# Tuning an antibody against 4-carboxymuconolactone decarboxylase

The target is 4-carboxymuconolactone decarboxylase from Pseudomonadota: MKSGNELTEYGRTIMEKLEPGLADAVSARLGELDADLPRLITDYAFGAVVGRPGIDLKTREMLTVASLITLGHAQPQLELHMRCAMNVGVTKEELLEIVIQMAIYAGVPACMNAITAYRAALAQSQARQ

The starting antibody Fv, with heavy (H:) and light (L:) chains each numbered sequentially and prefixed to set them apart from the target: VH: QVQLQQSGPGLVKPSQTLSLTCTVAGGSSKGGIDQYSWIRQPAGKGLEWIGRILDASRTYYNPSLKSRVTISVDTSKNQFSLRLSSVTAEDTAVYYCARKQIIRTEKIYIKEVWGKGTTVTVSS VL: AIRMTQSPSSLSASVGDRVTITCQASQDIGDGLNWYQQKPGKAPKLLIYVANKLETGVPSRFSGSGFGTDFTFTISSLQPEDIATYYCQQSQSYPFTFGQGTKLEIK

Predicted starting complex, target first:
């Protein structure tokens, strides 16, 4: 990346709104492997997609949580996005309703894994207070 | 056009709390992200970033000041504020507020505006 | 904290001259660099963000370039109203930090 990019700044700002220090952590962790790799997360995932104004961040995070529950093999990302959801106004009660609903659409085993992530995310959110 | 109006006392005694307020005039944006910052500048010296509050909720402070600084927002009054406790003569400076807004429509628009500054002297 | 070093600390140039100011970061900041203009007695004004993007209303004679640790700010043809102190600022990592400033005067 050789020039300025408004999308990068916007993506980093979205990430900070979702979780404090997320943008820096992604840059540090992925940047040591390849200088361009953080931009797939910052620019593409957050700047270009999550940051689109058509749906607010609360709604986007609820959809992301449901999608990750269904995917079933991205447990660390599920925990992260449950915290992100709460950071942008999703209540712990609303998160649990999403988890229960996914028993129908992703199956009970996926719901049970989601309950594990839900408990971890609540504990992680409380520890940061 | 957005304008920032600063208010607060220009003279503060050592060990007291400095309290400054910045009022946002002519600006409102749904869907935009607001970042409110405080910056200071001692006479004849450079700029020092004090801290920022992102979207009325998340705060970031300069570690050199972290234990003494609080930044807050009152959205009903379109105001954001700085509190700096236990001041000393080293806190004498011009204090600026700044607002950065990032709006995404079909394009990303970034605008930043600064207040005119408040000269604060810490003296007995 | 990331240290920002500007060069030169001051300079004097004639109207119409090309002026160049450099800024070096103590570690890689990508494109997370801003340039500010501060006229005497006034607040800083953002001119350039993300290394090379002009803020709305900023004249096209101002430009910026760079990535990583080395950045350049240029005035292509100096005007009398450009007398000011210029600051770079990194906005990649908290705490955000400013360079020490470059005072620009007209000969």
């Amino acid at each position: 990346m050789k020039s300025g990019n408004e999308l990068t700044e916007y993506g980093r700002t979205i990430m900070e709104k979702l979780e404090p220090g997320l943008a820096d952590a992604v840059s540090a962790r992925l940047g040591e492997l390849d200088a361009d790799l953080p931009r797939l997360i910052t620019d593409y995932a957050f700047g270009a997609v999550v940051g689109r104004p058509g749906i607010d961040l609360k709604t986007r995070e609820m959809l992301t949580v449901a999608s990750l529950i269904t995917l079933g093999h991205a447990q660390p990302q599920l925990e992260l996005h449950m915290r992100c959801a709460m950071n942008v106004g999703v209540t712990k009660e609303e998160l649990l309703e999403i988890v229960i609903q996914m028993a129908i659409y992703a199956g009970v085993p996926a719901c049970m894994n989601a309950i594990t992530a839900y408990r971890a995310a609540l504990a992680q959110s409380q520890a940061r207070q | 056009q957005v304008q920032l109006q600063q208010s607060g006392p220009g003279l503060v005694k050592p060990s007291q709390t400095l309290s400054l307020t910045c009022t946002v005039a002519g600006g409102s944006s749904k869907g935009g992200i607001d970042q409110y910052s405080w910056i200071r500048q001692p006479a004849g010296k450079g700029l020092e970033w004090i801290g920022r509050i992102l979207d009325a909720s998340r705060t970031y402070y300069n570690p050199s000041l972290k234990s003494r600084v609080t930044i807050s927002v009152d959205t009903s009054k379109n105001q954001f504020s700085l509190r700096l406790s236990s001041v000393t003569a080293e806190d004498t400076a011009v204090y600026y507020c700044a607002r950065k807004q990032i709006i995404r429509t079909e394009k990303i628009y970034i605008k930043e505006v600064w207040g005119k500054g408040t000269t604060v002297t810490v003296s007995s | 904290a990331i240290r920002m070093t500007q060069s030169p600390s001051s300079l004097s140039a004639s109207v119409g001259d090309r002026v160049t100011i450099t800024c070096q970061a103590s570690q890689d900041i990508g494109d997370g660099l801003n340039w500010y203009q501060q006229k005497p007695g006034k607040a800083p004004k953002l001119l350039i963000y993300v290394a090379n993007k002009l803020e709305t209303g900023v004249p096209s004679r101002f430009s910026g370039s760079g990535f990583g640790t080395d950045f350049t700010f240029t005035i292509s043809s100096l005007q009398p109203e450009d007398i000011a102190t210029y600051y770079c600022q990194q906005s990649q990592s908290y705490p955000f930090t400013f360079g020490q400033g470059t005072k620009l005067e007209i000969k």

All structures and binding outcomes here are computed rather than measured, so experiments could tell a different story.

Candidate 1 puts asparagine in place of L:Ser93, in CDR-L3. The starting design has no dependable pose, so the serine has no known partners. The predicted effect is negative. The variant's position is uncertain too, leaving no contacts to explain the result, and the starting design remains the current lead.

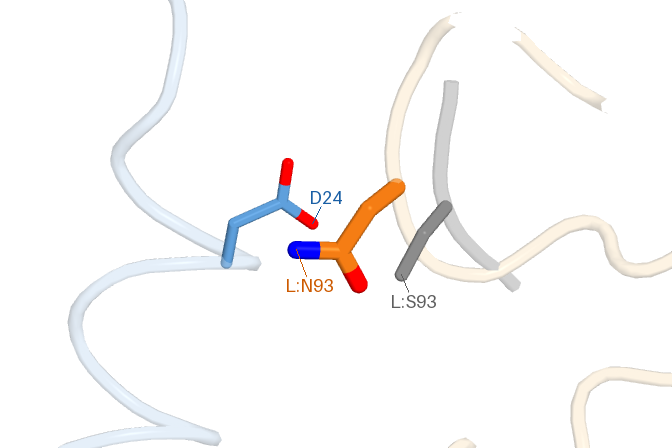
Asparagine in place of L:Ser93 near target Asp24, with the old side chain gray, the new one orange and the target blue. In every panel, a dashed line is a polar contact in that particular model; the description keeps to bonds found in a majority of the models.

Candidate 2 tries serine in place of L:Asp31, in CDR-L1, again with no reliable contacts to start from. The modelled interface improves, and this becomes the current lead. The antibody now settles into a pose where the serine just grazes target Gly4. So faint a contact explains little, though shedding a negative charge may help near the target's acidic Glu6 and Glu9.

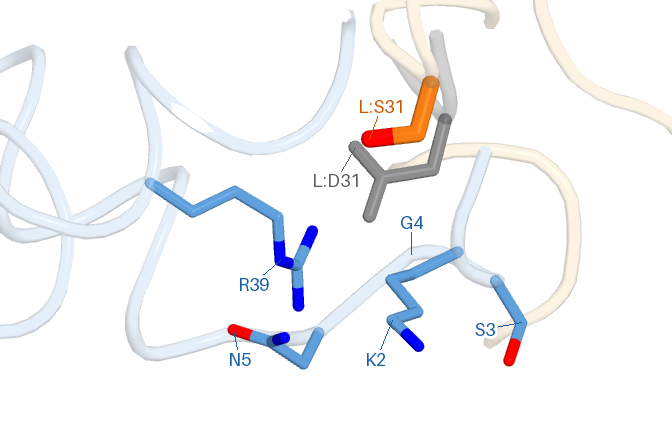
Serine in place of L:Asp31, with target Lys2, Ser3, Gly4, Asn5 and Arg39.

Candidate 3 has arginine in place of H:Ile108, a CDR-H3 residue resting against target Glu6, Leu7 and Tyr10. The predicted effect is strongly negative, and the substitution is dropped. No dependable pose remains. Despite the nearby glutamate, this spot probably needs a compact hydrophobic group against the leucine and tyrosine.

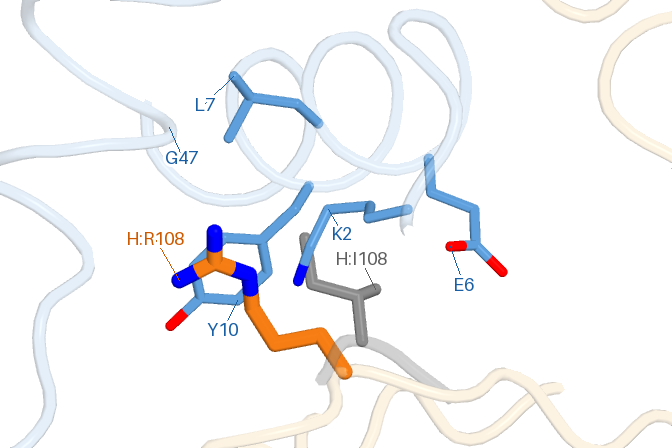
Arginine in place of H:Ile108, with target Glu6, Leu7 and Tyr10.

Candidate 4 combines valine in place of H:Leu54 with phenylalanine in place of L:Asn52. The CDR-H2 leucine lies against target Glu16 and Lys17, while the CDR-L2 asparagine brushes Ser3 and Gly4. The modelled interface deteriorates sharply, so neither is kept. The pose becomes uncertain. Valine may be too short or phenylalanine too bulky, but their effects cannot be separated.

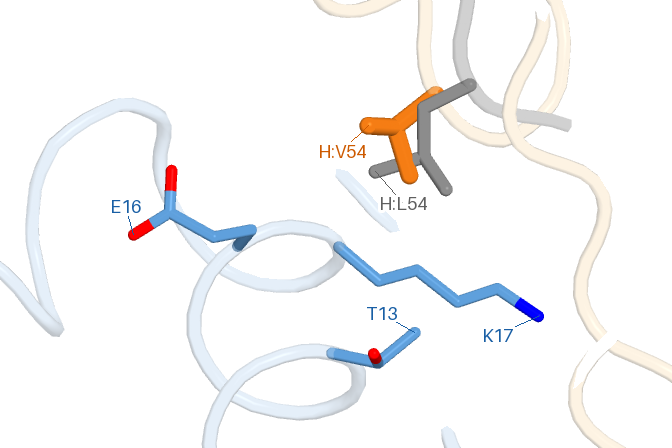
Valine in place of H:Leu54, with target Thr13, Glu16 and Lys17.

Candidate 5 places leucine where CDR-L1 has L:Gly32, which makes no consistent target contact. The predicted effect is neutral, and the current lead stands. The leucine reaches target Glu9 and Arg12, but L:Tyr49 loses touch with Glu6, so gain and loss may cancel.

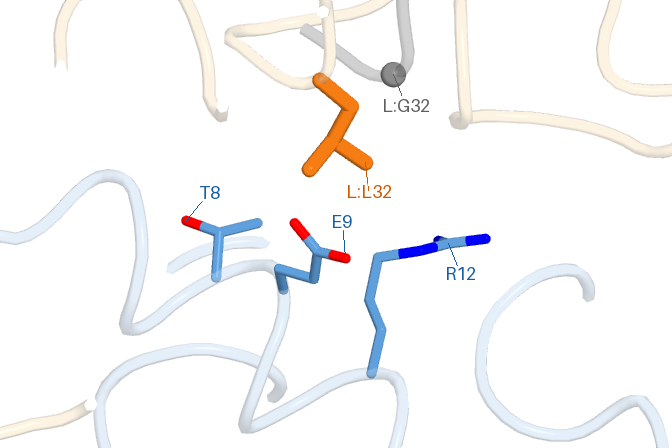
Leucine in place of L:Gly32, with target Thr8, Glu9 and Arg12.

Candidate 6 tests phenylalanine in place of L:Val50, which sits in CDR-L2 against target Gly4, Asn5 and Glu9. Here the predicted effect is heavily negative, and valine stays. The model can no longer place the antibody reliably, which suggests that this snug site cannot accommodate an aromatic ring.

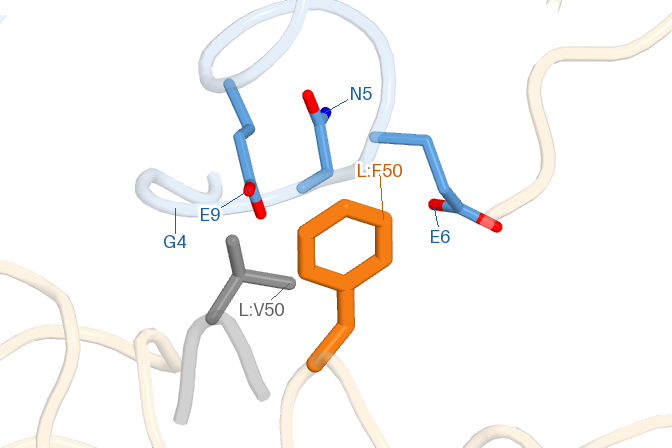
Phenylalanine in place of L:Val50, with target Gly4, Asn5, Glu6 and Glu9.

Candidate 7 pairs proline in place of H:Leu54 with isoleucine in place of L:Val50. The leucine contacts target Glu16 and Lys17, and the valine contacts Gly4, Asn5 and Glu9. The modelled interface deteriorates badly, and both substitutions are discarded. Again there is no trustworthy pose. Proline could distort CDR-H2, or isoleucine could crowd the valine's site, and either might be enough.

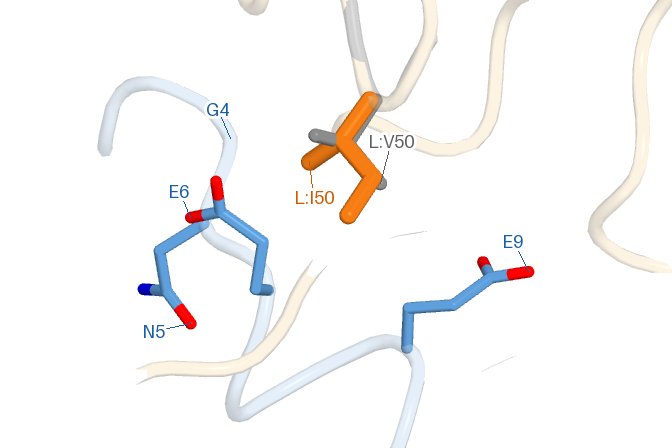
Isoleucine in place of L:Val50, with the variant laid onto the earlier pose beside target Gly4, Asn5, Glu6 and Glu9.

Candidate 8 uses leucine in place of H:Ile110, a CDR-H3 neighbor of target Glu9. The modelled interface is essentially unchanged, so isoleucine stays. Leucine keeps the Glu9 contact, while L:Asn52 settles against Gly4 and L:Phe67 against Ala35. The site apparently accepts either branching pattern in a hydrophobic side chain of this size.

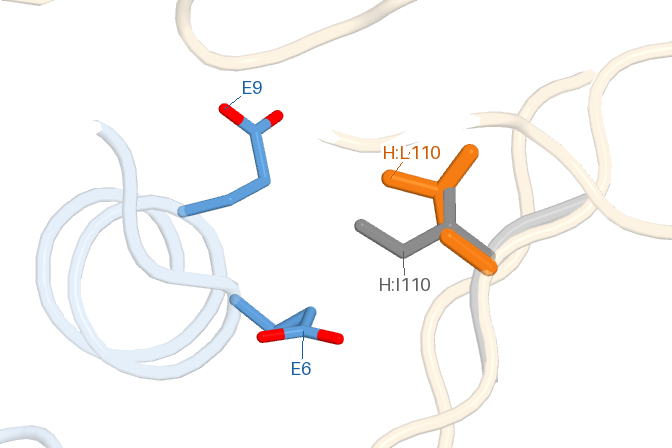
Leucine in place of H:Ile110, with target Glu6 and Glu9.

Candidate 9 introduces tyrosine in place of L:Gln92. This CDR-L3 glutamine leans on target Arg12 and hydrogen-bonds to it through its own backbone. The predicted effect is positive, giving a new current lead. Tyrosine preserves those interactions and adds a hydrogen bond to Arg12, although L:Tyr49 leaves Glu6. A broad ring with a polar tip plausibly suits arginine's flat, charged end.

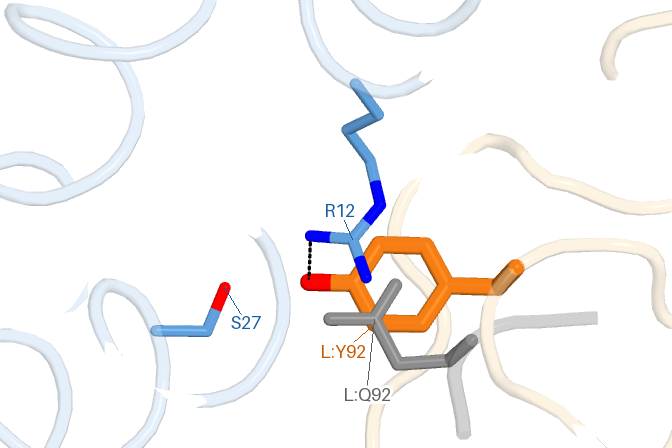
Tyrosine in place of L:Gln92, with target Arg12 and Ser27.

Candidate 10 carries asparagine in place of H:Ser57, a CDR-H2 residue with no lasting target contact. The modelled interface deteriorates, and serine is retained. Asparagine only skims target Pro20. H:Arg58 gains contact with Lys17 and a hydrogen bond to the Asn87 backbone, but H:Asp55 stops resting on Lys17 and L:Tyr92 loses its added bond to Arg12. The rearrangement seems to cost more than it returns.

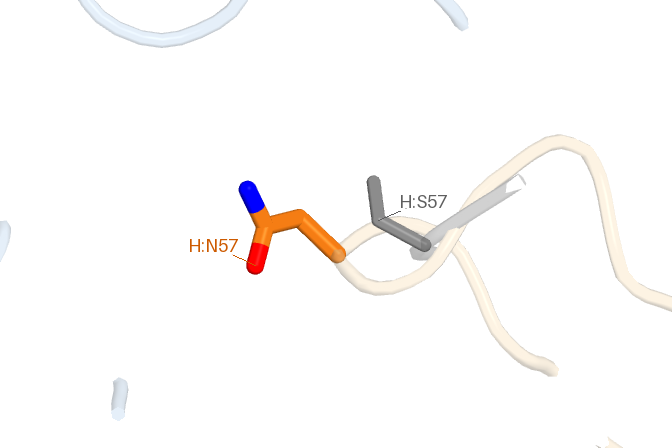
Asparagine in place of H:Ser57, with the old binder laid onto the new pose and no target residue close enough to draw.

Candidate 11 brings together leucine in place of H:Ile102 and aspartate in place of L:Gly30. The CDR-H3 isoleucine touches target Tyr10 and Thr13, whereas the CDR-L1 glycine has no regular partner. The predicted effect is positive, and both enter the current lead. Leucine keeps the same neighbors, and aspartate forms a salt bridge with Arg39. The light chain also shifts, giving up interactions with Asn5 while gaining contact with Lys2, Gly4 and Glu6. The salt bridge is an appealing explanation, but neither substitution is tested alone.

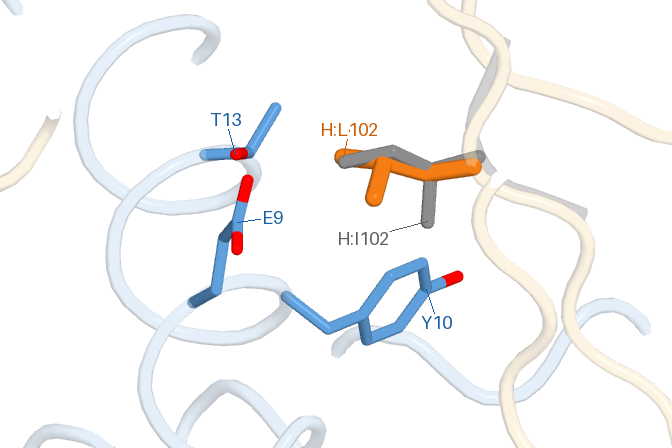
Leucine in place of H:Ile102, with target Glu9, Tyr10 and Thr13.

Candidate 12 tries asparagine in place of H:Arg58, which touches target Pro20 and hydrogen-bonds to the backbone of Glu16 and Lys17. The prediction hardly moves, and the current lead keeps its arginine. Asparagine reproduces these interactions, and H:Tyr60 also meets Pro20. Hydrogen bonding therefore seems to matter more here than positive charge.

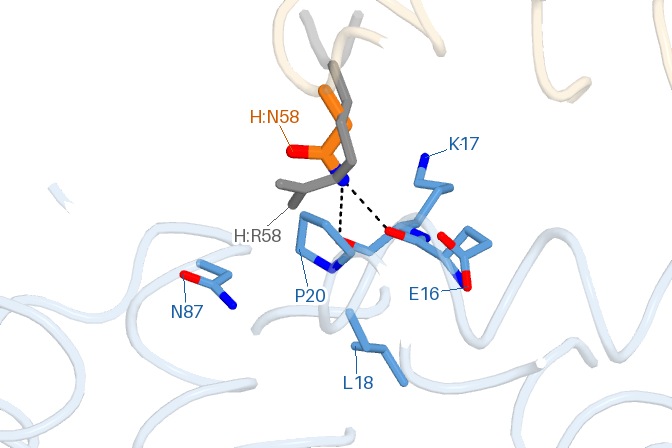
Asparagine in place of H:Arg58, with target Glu16, Lys17 and Pro20.

Candidate 13 has methionine in place of L:Asn52, which lightly touches target Ser3 and Gly4. The modelled interface holds level, and the substitution is left behind. Methionine makes only glancing contact with Asn5, while L:Val50 loses Gly4. This position probably lies too near the edge for the longer side chain to help.

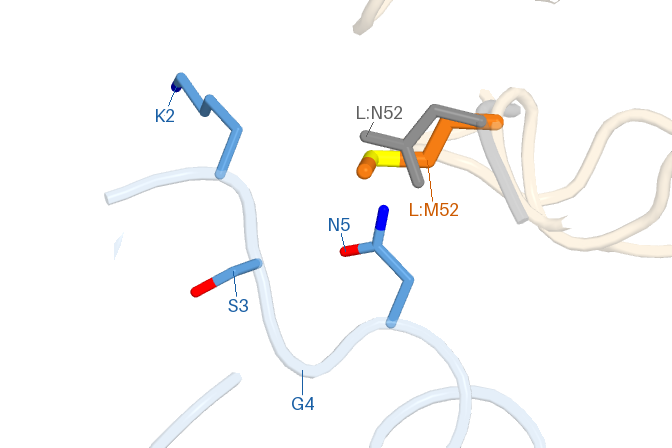
Methionine in place of L:Asn52, with target Lys2, Ser3, Gly4 and Asn5.

Candidate 14 alters CDR-H3 with arginine in place of H:Lys100 and tyrosine in place of H:Arg104. The lysine forms a salt bridge with target Glu9. The original arginine lies against Tyr10, Arg52 and Pro53 and hydrogen-bonds to the backbone of Gly47 and Ala48, with its charge close to that of Arg52. The modelled interface improves, and both are carried forward. H:Arg100 maintains the salt bridge. H:Tyr104 keeps the packing and the Ala48 bond, loses the Gly47 bond, and spreads onto Lys2, Ala48 and Gly51. Elsewhere the heavy chain gains contacts, including a bond from the H:Thr105 backbone to Lys2, while the light chain sheds some. Relieved repulsion and broader packing are likely contributors, though the credit belongs to the pair.

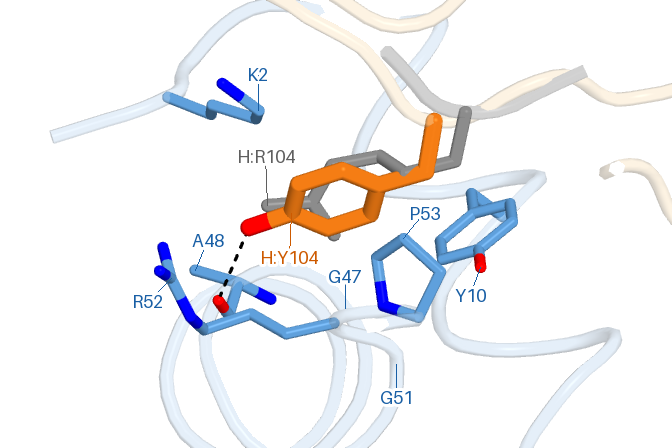
Tyrosine in place of H:Arg104, with target Lys2, Tyr10, Gly47, Ala48, Gly51, Arg52 and Pro53.

The best design overall is candidate 14, which carries H:Arg100, H:Leu102, H:Tyr104, L:Asp30, L:Ser31 and L:Tyr92. Its predicted interface is confidently placed and far better than that of the starting design.

Its sequence is: VH: QVQLQQSGPGLVKPSQTLSLTCTVAGGSSKGGIDQYSWIRQPAGKGLEWIGRILDASRTYYNPSLKSRVTISVDTSKNQFSLRLSSVTAEDTAVYYCARRQLIYTEKIYIKEVWGKGTTVTVSS VL: AIRMTQSPSSLSASVGDRVTITCQASQDIDSGLNWYQQKPGKAPKLLIYVANKLETGVPSRFSGSGFGTDFTFTISSLQPEDIATYYCQQSYSYPFTFGQGTKLEIK

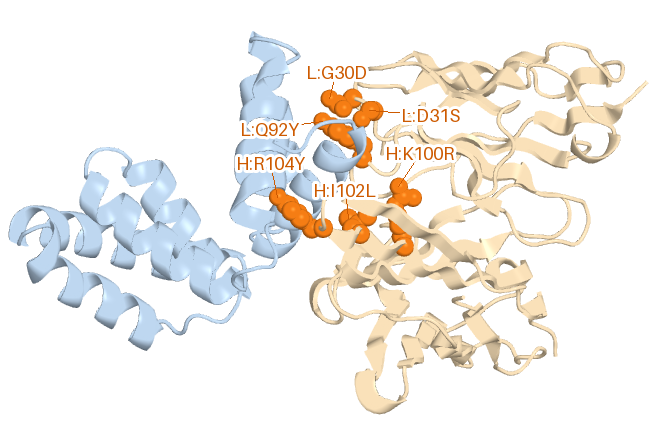
The final complex, with the target pale blue, the binder pale orange and side chains that differ from the start shown as orange spheres.

So what does this target want? The predictions favor hydrophobic side chains along the helix running from target Glu6 to Lys17, supplied by H:Ile33, H:Leu54, H:Leu102, H:Ile108, H:Ile110 and a small L:Val50. They also favor tyrosine at L:92, hydrogen-bonding to Arg12 and Ser27, and, as part of a paired change, at H:104 beside Tyr10 and Arg52.

Around that core, the modelled interface matches charges: H:Arg100 with Glu9, H:Asp55 with Lys17 and L:Asp30 with Arg39. Small serines at L:31 and L:93 hydrogen-bond to Arg39 and Asp24, respectively, while H:58 needs a donor for the target backbone.

The predictions argue most strongly against arginine at H:108 and an aromatic ring at L:50. Aspartate at L:31 and asparagine at H:57 or L:93 are also disfavored, and replacing H:Leu54 looks risky, although it is only tried alongside other substitutions.